Side-chain choices in a minibinder against an AraC effector-binding domain

The starting design is an 87-residue minibinder that lays its strands and neighbouring loops against an AraC effector-binding domain-containing protein from Pseudonocardiaceae. All structures and outcomes here are computed predictions, not experimental results.

Target: MTYAVELTELDSIDAAHLRRHTTTADIGECVGMGLDALYTFVSEAGTTPNGPPQAAYPGDFQPGEELDLDLYLPIPGGLPSQGDIDIVTLDGGPAARTSHHGPYDKIGAAYEAVYEWVRESGRQPAGAPRELYLCGPESTPDPADYVTDVVLPLRNG

Starting design: SSLADYFSALRADYDKDEGLLTIAARDPDGYSFPLDQAPVPSVEAVKNMTMEEIDEEMPDMSEDGKEAIFELLRGMEGGKLILTLTN

The predicted pose of the binder on its target:
């Protein structure tokens, strides 16, 4: 086992938010383009992000290979919405969390570890899992150096 | 333990135009997300993957996970894979 899963407490944060529709094959490109749009929005608003970008899968897969993505870029509060980018609050609370080091396409074992830990702990999920991109293409040219946390919100015990 | 202990479903999606196999999971609350992805050249290659090939393509998956993927791929139809794991 290469993953240490921990119970942690998430802060409540404000974020710029974008929803996109994609296919399983195009997820990576969709995430990259969507985060670029969020970074551009924050820069043009005259501020800077105050946390790592995030992705979530808000529902079930649709028929075929289609799915939706929620993308978030943490910001200081007080920005107005623009186009299809809105400002939301991500609720804090307890979560199971682990760090995945390396390429994104190998992240499945981190999800396994998180869900196995949650089942064994007797705790219950409270929402969709999220990916937090602590170190990605904007920070390093080498995918072996990527750091992505998998975070699963939990119900209060 | 097995994947059925903490995922309510497992499915495989193969995109022939991109040559990409995606394994996806559904959690107990019904949220579905891609679990893993691998390049595979054809539907026939996906349907015929051995445990050794799964081990090479998904090296960080648990042994229970690799076995579940192996069983899922043996159930493939037409270029779309469907397998539901239930408790």
């Amino acid at each position: 086992m290469t993953y240490a899963v921990e119970l942690t407490e998430l802060d409540s944060i404000d974020a710029a938010h974008l929803r996109r529709h994609t296919t399983t094959a195009d997820i990576g490109e969709c995430v990259g383009m969507g985060l670029d749009a969020l970074y551009t929005f924050v820069s043009e608003a005259g501020t800077t992000p105050n946390g790592p970008p995030q992705a979530a899968y808000p529902g079930d897969f649709q028929p075929g290979e289609e799915l939706d993505l929620d993308l978030y870029l943490p910001i200081p509060g007080g920005l107005p919405s623009q186009g299809d980018i809105d400002i939301v609050t991500l609720d804090g609370g307890p979560a199971a969390r682990t760090s995945h080091h390396g390429p994104y396409d190998k992240i499945g074992a981190a999800y396994e570890a998180v869900y196995e830990w949650v089942r064994e702990s007797g705790r219950q999920p409270a929402g969709a899992p999220r990916e937090l991109y602590l170190c990605g293409p904007e920070s390093t040219p080498d995918p072996a150096d990527y750091v992505t946390d998998v975070v699963l919100p939990l119900r209060n015990g | 333990s097995s994947l059925a202990d903490y995922f309510s479903a497992l499915r495989a999606d193969y995109d022939k135009d991109e040559g990409l196999l995606t394994i996806a999971a559904r959690d107990p609350d019904g949220y579905s997300f891609p679990l893993d992805q691998a390049p595979v050249p054809s539907v026939e290659a996906v349907k015929n993957m051995t445990m050794e090939e799964i081990d090479e393509e998904m090296p960080d998956m648990s042994e229970d996970g690799k076995e579940a993927i192996f069983e899922l791929l043996r159930g493939m139809e037409g270029g779309k894979l469907i397998l539901t794991l239930t408790n």

The binder's third strand makes backbone hydrogen bonds with target Gly59 and Gly108 and sets Phe33 among the target's tyrosines. From the second strand, binder Arg26 pairs with target Asp60, while the binder's N-terminal loop rests on the target helix bearing Glu112 and Tyr115. Each variant is made from, and compared with, the best design so far, called the incumbent.

Variant 1. Binder glutamine 37, which hydrogen-bonds from the third strand to the backbone of target Thr24, changes to threonine. The predicted effect is very unfavorable for binding, and the starting design stays. No reliable binding arrangement emerges. Threonine is probably too short to supply the same hydrogen bond.

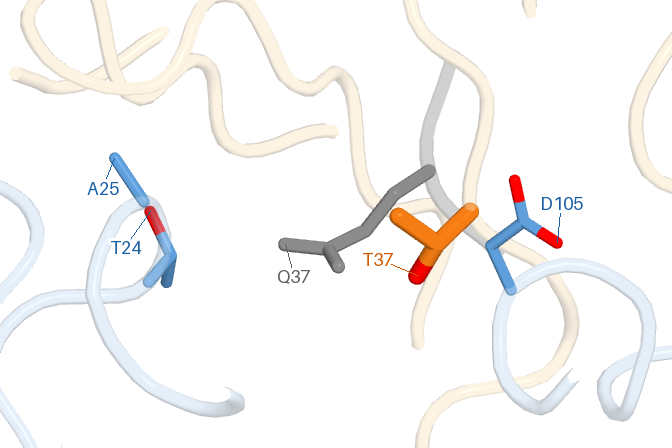
Glutamine 37 to threonine near target Thr24, Ala25 and Asp105, with the old side chain gray, the new one orange and target residues blue. Throughout, dashed lines are the polar contacts of just the one model drawn; only those that persist from model to model count as bonds in the text.

Variant 2. Binder proline 59, a loop residue with no lasting target contact, changes to tryptophan. This gives a predicted affinity that is severely compromised, and the substitution is dropped. The binder's placement becomes uncertain. Contacts do not explain why, though the loop may need proline's rigidity or lack room for tryptophan.

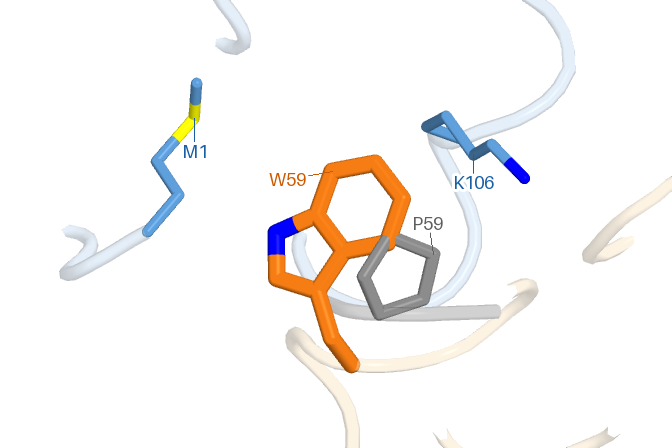
Proline 59 to tryptophan, with target Met1 and Lys106.

Variant 3. Binder phenylalanine 33 changes to tryptophan. The original ring projects from the third strand against target Tyr57, Tyr111, Tyr115 and Pro129. Per the model, the substitution probably impairs recognition greatly, so the incumbent stands. No dependable complex is obtained, which suggests that this aromatic pocket cannot take the larger ring.

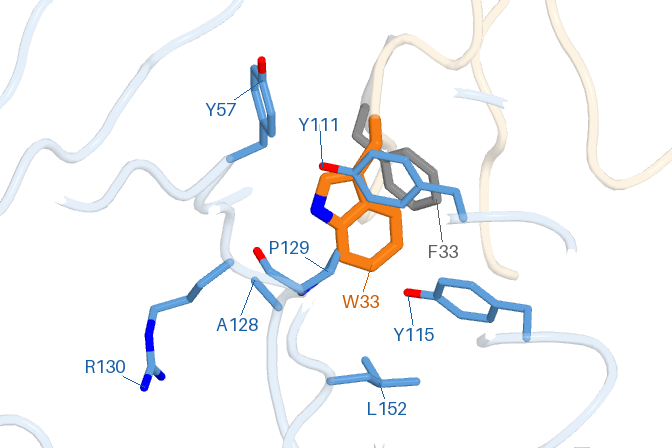
Phenylalanine 33 to tryptophan among target Tyr57, Tyr111, Tyr115 and Pro129.

Variant 4. Binder aspartate 27, in the second strand, changes to leucine. The aspartate touches target Tyr115 and hydrogen-bonds to it. With this substitution the complex is expected to form far less readily, and the incumbent remains. The bound geometry is unresolved, plausibly because leucine offers the tyrosine hydroxyl no partner.

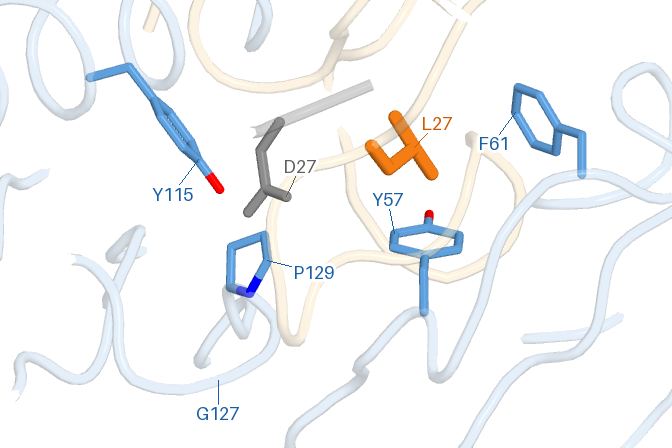
Aspartate 27 to leucine, with target Tyr57, Tyr115 and Pro129.

Variant 5. Binder phenylalanine 7 changes to tryptophan, and aspartate 13 to arginine. The former rests on target Tyr115 from a loop, the latter on target Glu65 from the first strand. Predicted affinity decreases, and neither is kept. Trp7 reaches target Glu112 as well as Tyr115, Arg13 only grazes target Pro63 and Gly64, and binder Lys80 leaves target Gly64. Either substitution could be responsible.

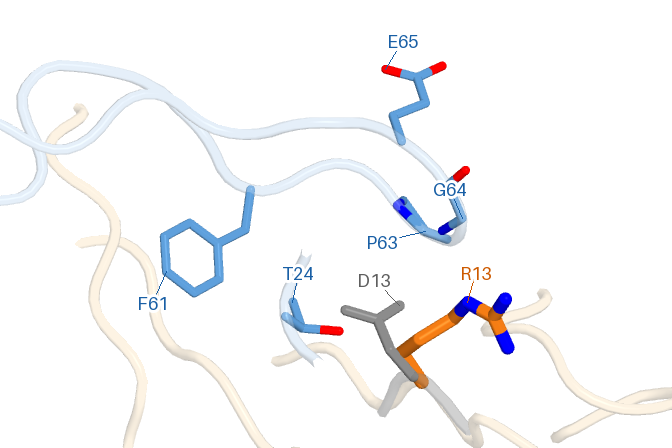
Aspartate 13 to arginine, with target Pro63, Gly64 and Glu65.

Variant 6. Binder arginine 26, the second-strand residue salt-bridged to target Asp60, changes to histidine. Per the model, this probably lowers affinity sharply, and the incumbent holds. The binder cannot be placed with confidence. Histidine is shorter and mostly uncharged, so the salt bridge may be needed in this version of the binder.

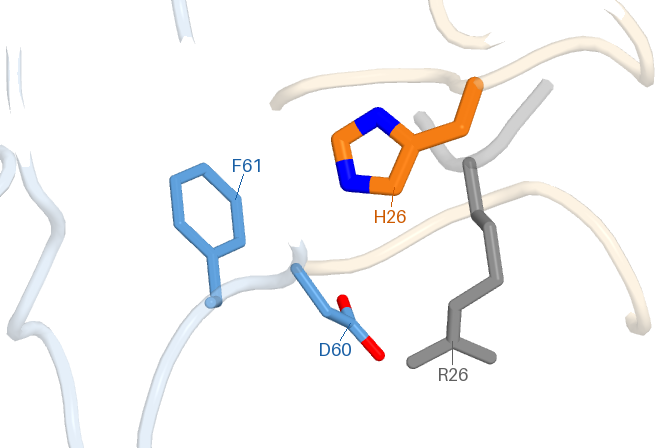
Arginine 26 to histidine beside target Asp60 and Phe61.

Variant 7. Binder leucine 35, in the third strand, changes to asparagine. The leucine lies against target Gly108 and Tyr111 and shares a backbone hydrogen bond with that glycine. The computed effect is strongly unfavorable, and the variant is set aside. No trustworthy complex results. A polar amide is presumably a poor replacement for this hydrophobic packing.

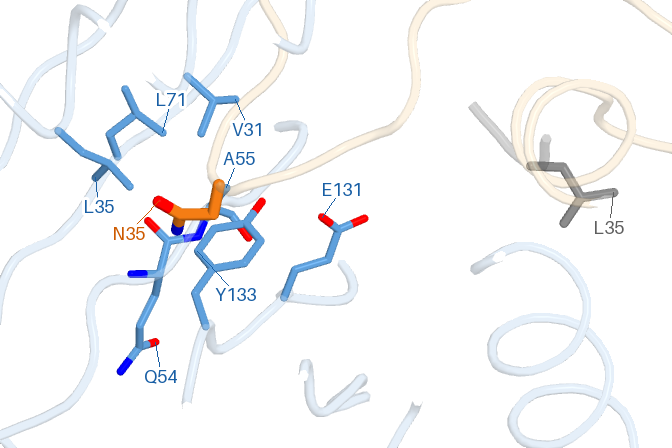
Leucine 35 to asparagine, with target Val31, Leu35, Gln54 and Tyr133.

Variant 8. Binder tyrosine 31, which covers target Gly127 and Ala128 from the third strand, changes to leucine. The modelled affinity is compromised, so tyrosine stays. Leucine retains only the Ala128 contact, suggesting that it covers this target loop less fully than a flat ring, at a cost to the present design.

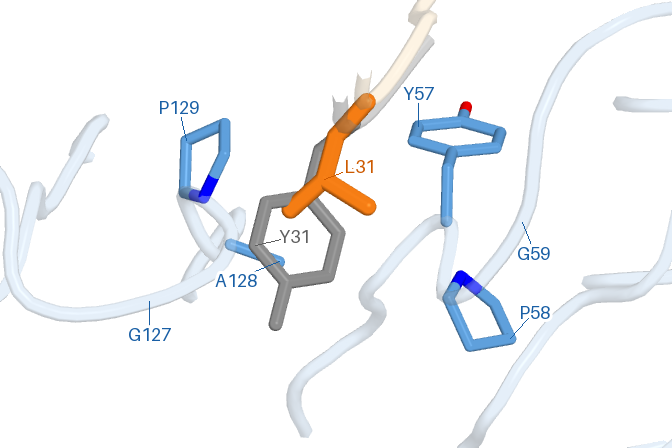
Tyrosine 31 to leucine near target Gly127, Ala128 and Pro129.

Variant 9. Binder tyrosine 14, a first-strand residue that just brushes target Glu65, changes to arginine. Per the model, recognition is probably much impaired, and the incumbent is unchanged. Despite the prospect of a charge pair, no clear binding mode appears. So faint a contact does not explain the loss; the tyrosine may support the binder's own fold.

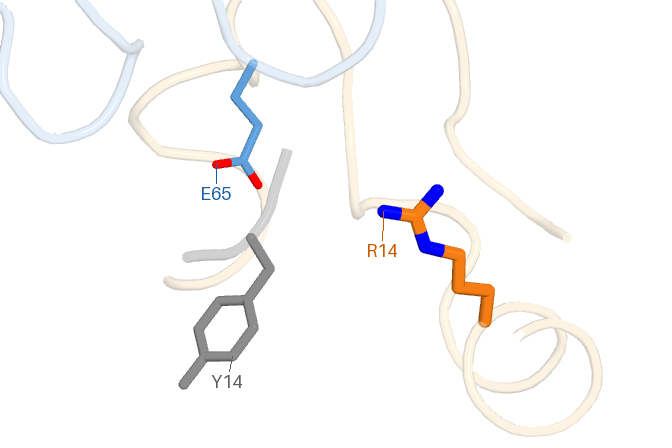
Tyrosine 14 to arginine, with target Glu65.

Variant 10. Binder glycine 65, in the third helix and scarcely reaching target Glu112, changes to methionine. The complex is predicted to form more readily, and this variant becomes the incumbent. Met65 lies against Glu112. Binder Leu3 gains target Tyr115 and binder Thr86 hydrogen-bonds to target Glu65, while binder Tyr6 loses target Tyr115 and Glu116, and binder Lys80 loses target Gly64. Methionine probably fills a gap, and it also suits a helix better than glycine.

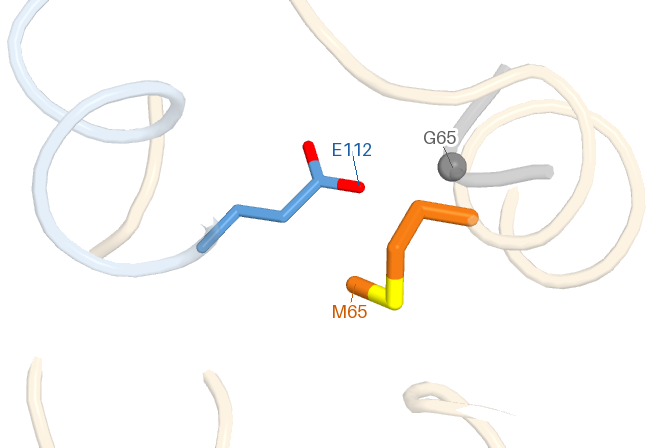
Glycine 65 to methionine beside target Glu112.

Variant 11. Binder leucine 81, a fourth-strand residue without a persistent target contact, changes to alanine. Computed affinity increases, and Ala81 joins Met65 in the incumbent. Alanine does not engage the target either. Elsewhere, binder Asp5 meets target Arg119 and binder Tyr6 regains target Tyr115 and Glu116, while binder Leu3 leaves that helix and binder Ala24 leaves target Phe61. The benefit seems indirect, perhaps from repacking within the binder.

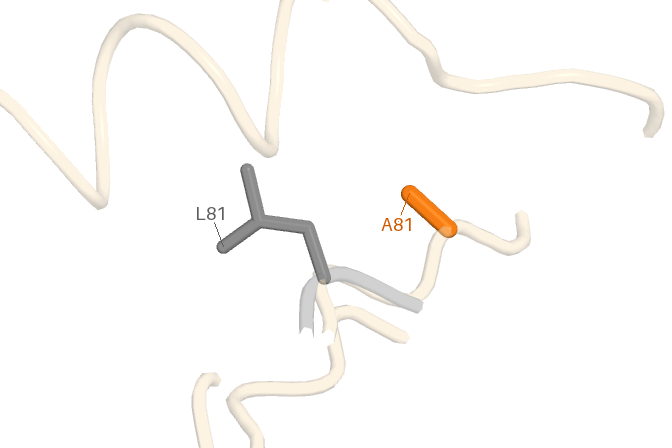
Leucine 81 to alanine, with no target residue near enough to draw.

Variant 12. Binder glutamine 37, still hydrogen-bonded to the backbone of target Thr24, changes to glutamate. Per the model, this probably lowers affinity, and glutamine is retained. Glu37 only skims target Thr24 and Asp105, although binder Ala24 recovers target Phe61. Glutamate has the reach but cannot donate a hydrogen bond. Together with the threonine result, this suggests that both properties matter.

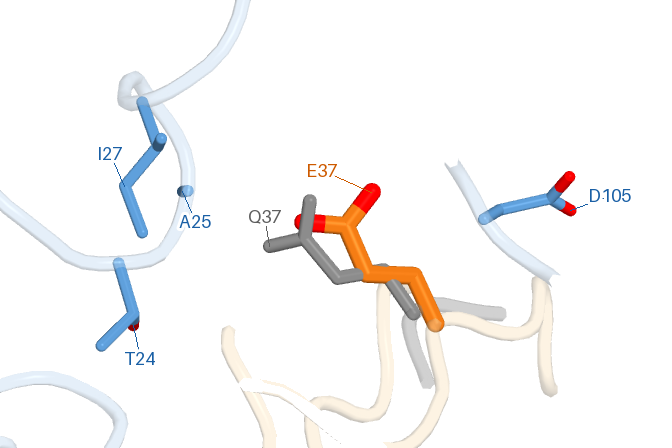
Glutamine 37 to glutamate, with target Thr24, Ile27 and Asp105.

Variant 13. Binder leucine 10, in the first strand and making no consistent target contact, changes to glutamate. The predicted effect is highly unfavorable, so the incumbent stands. The complex is poorly defined, and interface contacts offer no explanation. A charge here may disturb the binder's hydrophobic interior.

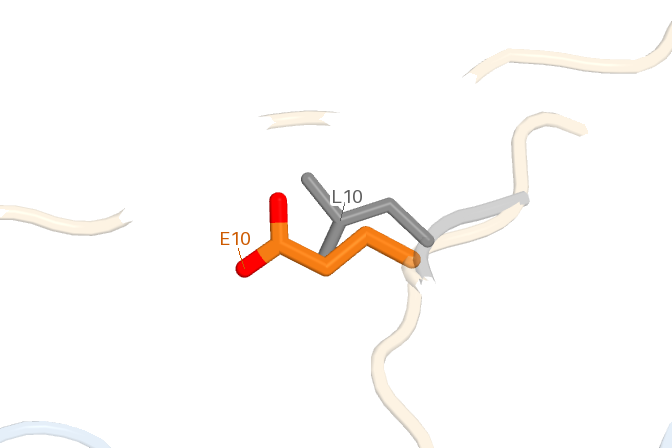
Leucine 10 to glutamate, with no target residue close enough to show.

Variant 14. Two binder loop residues change: glutamate 18 to lysine and methionine 61 to phenylalanine. The glutamate hardly reaches target Ala25, and the methionine rests on target Gly108 and Ala109. Together they give an improved predicted affinity, and both enter the incumbent. Lys18 hydrogen-bonds to the Ala25 backbone and forms salt bridges with target Asp26 and Glu29, while the phenylalanine keeps methionine's partners. Binder Asp36 trades its salt bridge with target Lys106 for packing there and hydrogen bonds to the backbone of target Ile107 and Gly108. Charge complementarity is a plausible reason, but neither substitution is tested alone.

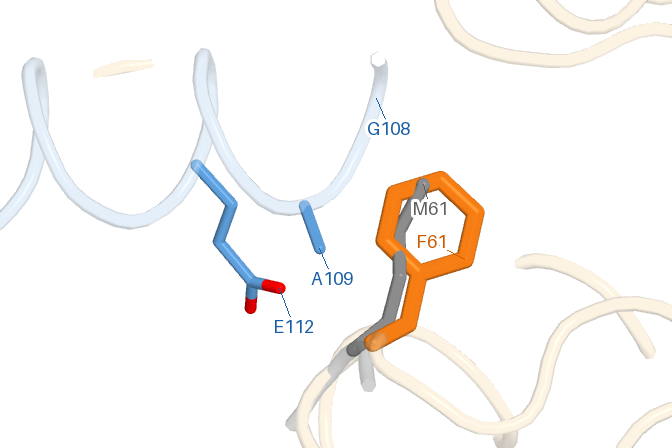
Methionine 61 to phenylalanine, with target Gly108, Ala109 and Glu112.

Variant 15. Binder tyrosine 31, now touching target Pro58 as well as Gly127 and Ala128, again changes to leucine. Per the model, recognition probably remains about intact, and the incumbent keeps its place. Leu31 contacts target Gly59 and Ala128, and binder Asp13 gains packing and a hydrogen bond with target Thr24. The rest of the interface may now absorb a change that was costly in the starting design.

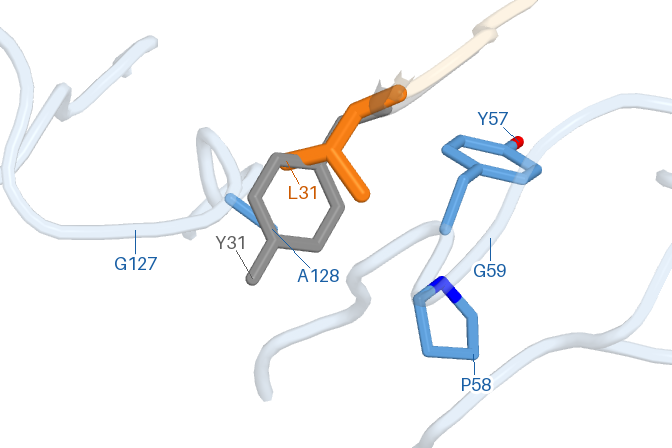
Tyrosine 31 to leucine, with target Pro58, Gly59, Gly127 and Ala128.

Variant 16. Binder aspartate 27 changes to phenylalanine, and aspartate 36 to lysine. The first hydrogen-bonds to target Tyr115; the second, in the third strand, touches target Lys106 and bonds to the backbone of Ile107 and Gly108. The complex is expected to form much less readily, and both are discarded. Phe27 touches Tyr115 without a hydrogen bond. Lys36 pairs with target Asp105 but sits near the like charge of Lys106. Binder Phe7 also loses Tyr115, and binder Arg11 rearranges its contacts. Losing the aspartates' hydrogen bonds probably hurts, though the two effects cannot be separated.

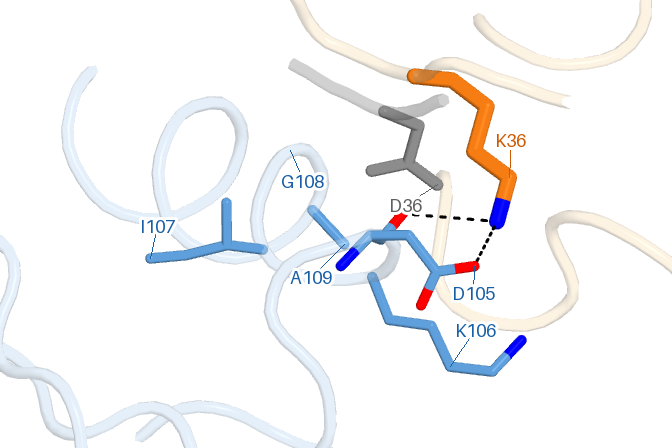
Aspartate 36 to lysine near target Asp105, Lys106, Ile107 and Gly108.

Variant 17. Binder arginine 26, which lies against target Asp60 and Phe61 and keeps its salt bridge, again changes to histidine. Predicted affinity stays roughly put, and the incumbent retains arginine. His26 hydrogen-bonds to target Asp60. Binder Arg11 gains packing with target Gln62 and Pro63, binder Asp13 shifts from target Glu65 to Pro63, and binder Ile82 loses target Phe61. The salt bridge seems dispensable once the interface has more support elsewhere.

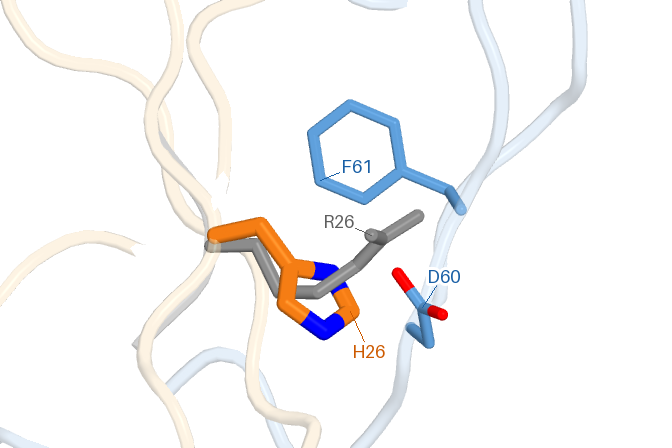
Arginine 26 to histidine, with target Asp60 and Phe61.

Variant 18. Binder aspartate 15 changes to glutamine, and glutamine 37 to aspartate. Asp15, in the first strand, touches target Ala25 near the like charge of target Glu65. Gln37 hydrogen-bonds to the target's Thr24 backbone and, through its own backbone, to target Asp105 and Lys106. Per the model, the pair probably lowers affinity greatly, and neither is adopted. No convincing bound arrangement remains. A short, acidic residue 37 would fit the earlier losses there, but position 15 may contribute.

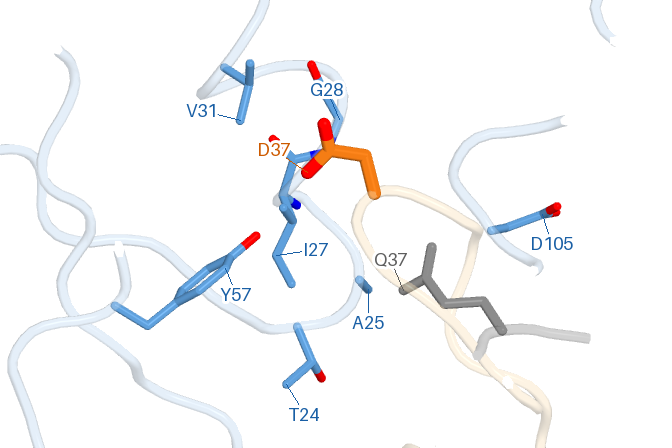
Glutamine 37 to aspartate, with target Thr24, Ala25, Ile27 and Asp105.

The best design overall is variant 14, carrying glycine 65 to methionine, leucine 81 to alanine, glutamate 18 to lysine and methionine 61 to phenylalanine. It is predicted to bind far better than the start, and its interface is modelled with confidence.

Final design: SSLADYFSALRADYDKDKGLLTIAARDPDGYSFPLDQAPVPSVEAVKNMTMEEIDEEMPDFSEDMKEAIFELLRGMEGGKAILTLTN

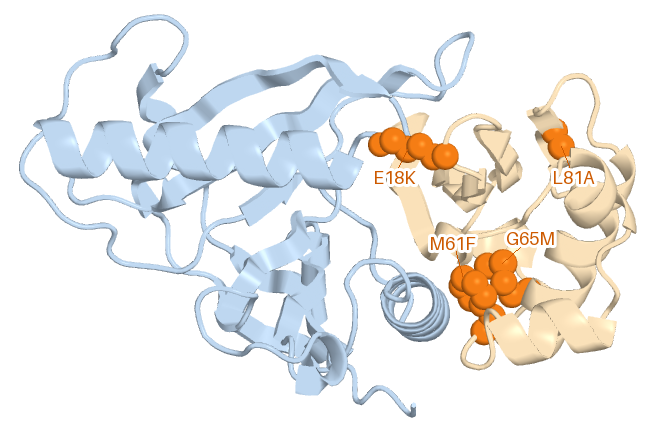
The final complex, with the target pale blue, the binder pale orange and side chains that differ from the start as orange spheres.

The predictions favor an interface centred on the binder's third strand: phenylalanine at 33 in the target's tyrosine-lined pocket, hydrophobic leucine at 35 against target Gly108 and Tyr111, and a long hydrogen-bond donor, glutamine, at 37. Binder aspartates at 27 and 36 suit target Tyr115 and the backbone of target Ile107 and Gly108, respectively, although position 36 is never varied alone. Around this centre, the predictions favor methionine at 65 against target Glu112, small alanine at 81 and, as a pair, lysine at 18 facing target Asp26 and Glu29 with phenylalanine at 61.

They disfavor enlarging binder residue 33, making 35 polar, making 27 hydrophobic, and shortening or acidifying 37. Binder Tyr31 and Arg26 tolerate leucine and histidine, respectively, only in the improved design. Binder Leu10, Tyr14 and Pro59 are best preserved: they touch the target little or not at all, yet the replacement tried at each brings a large predicted loss.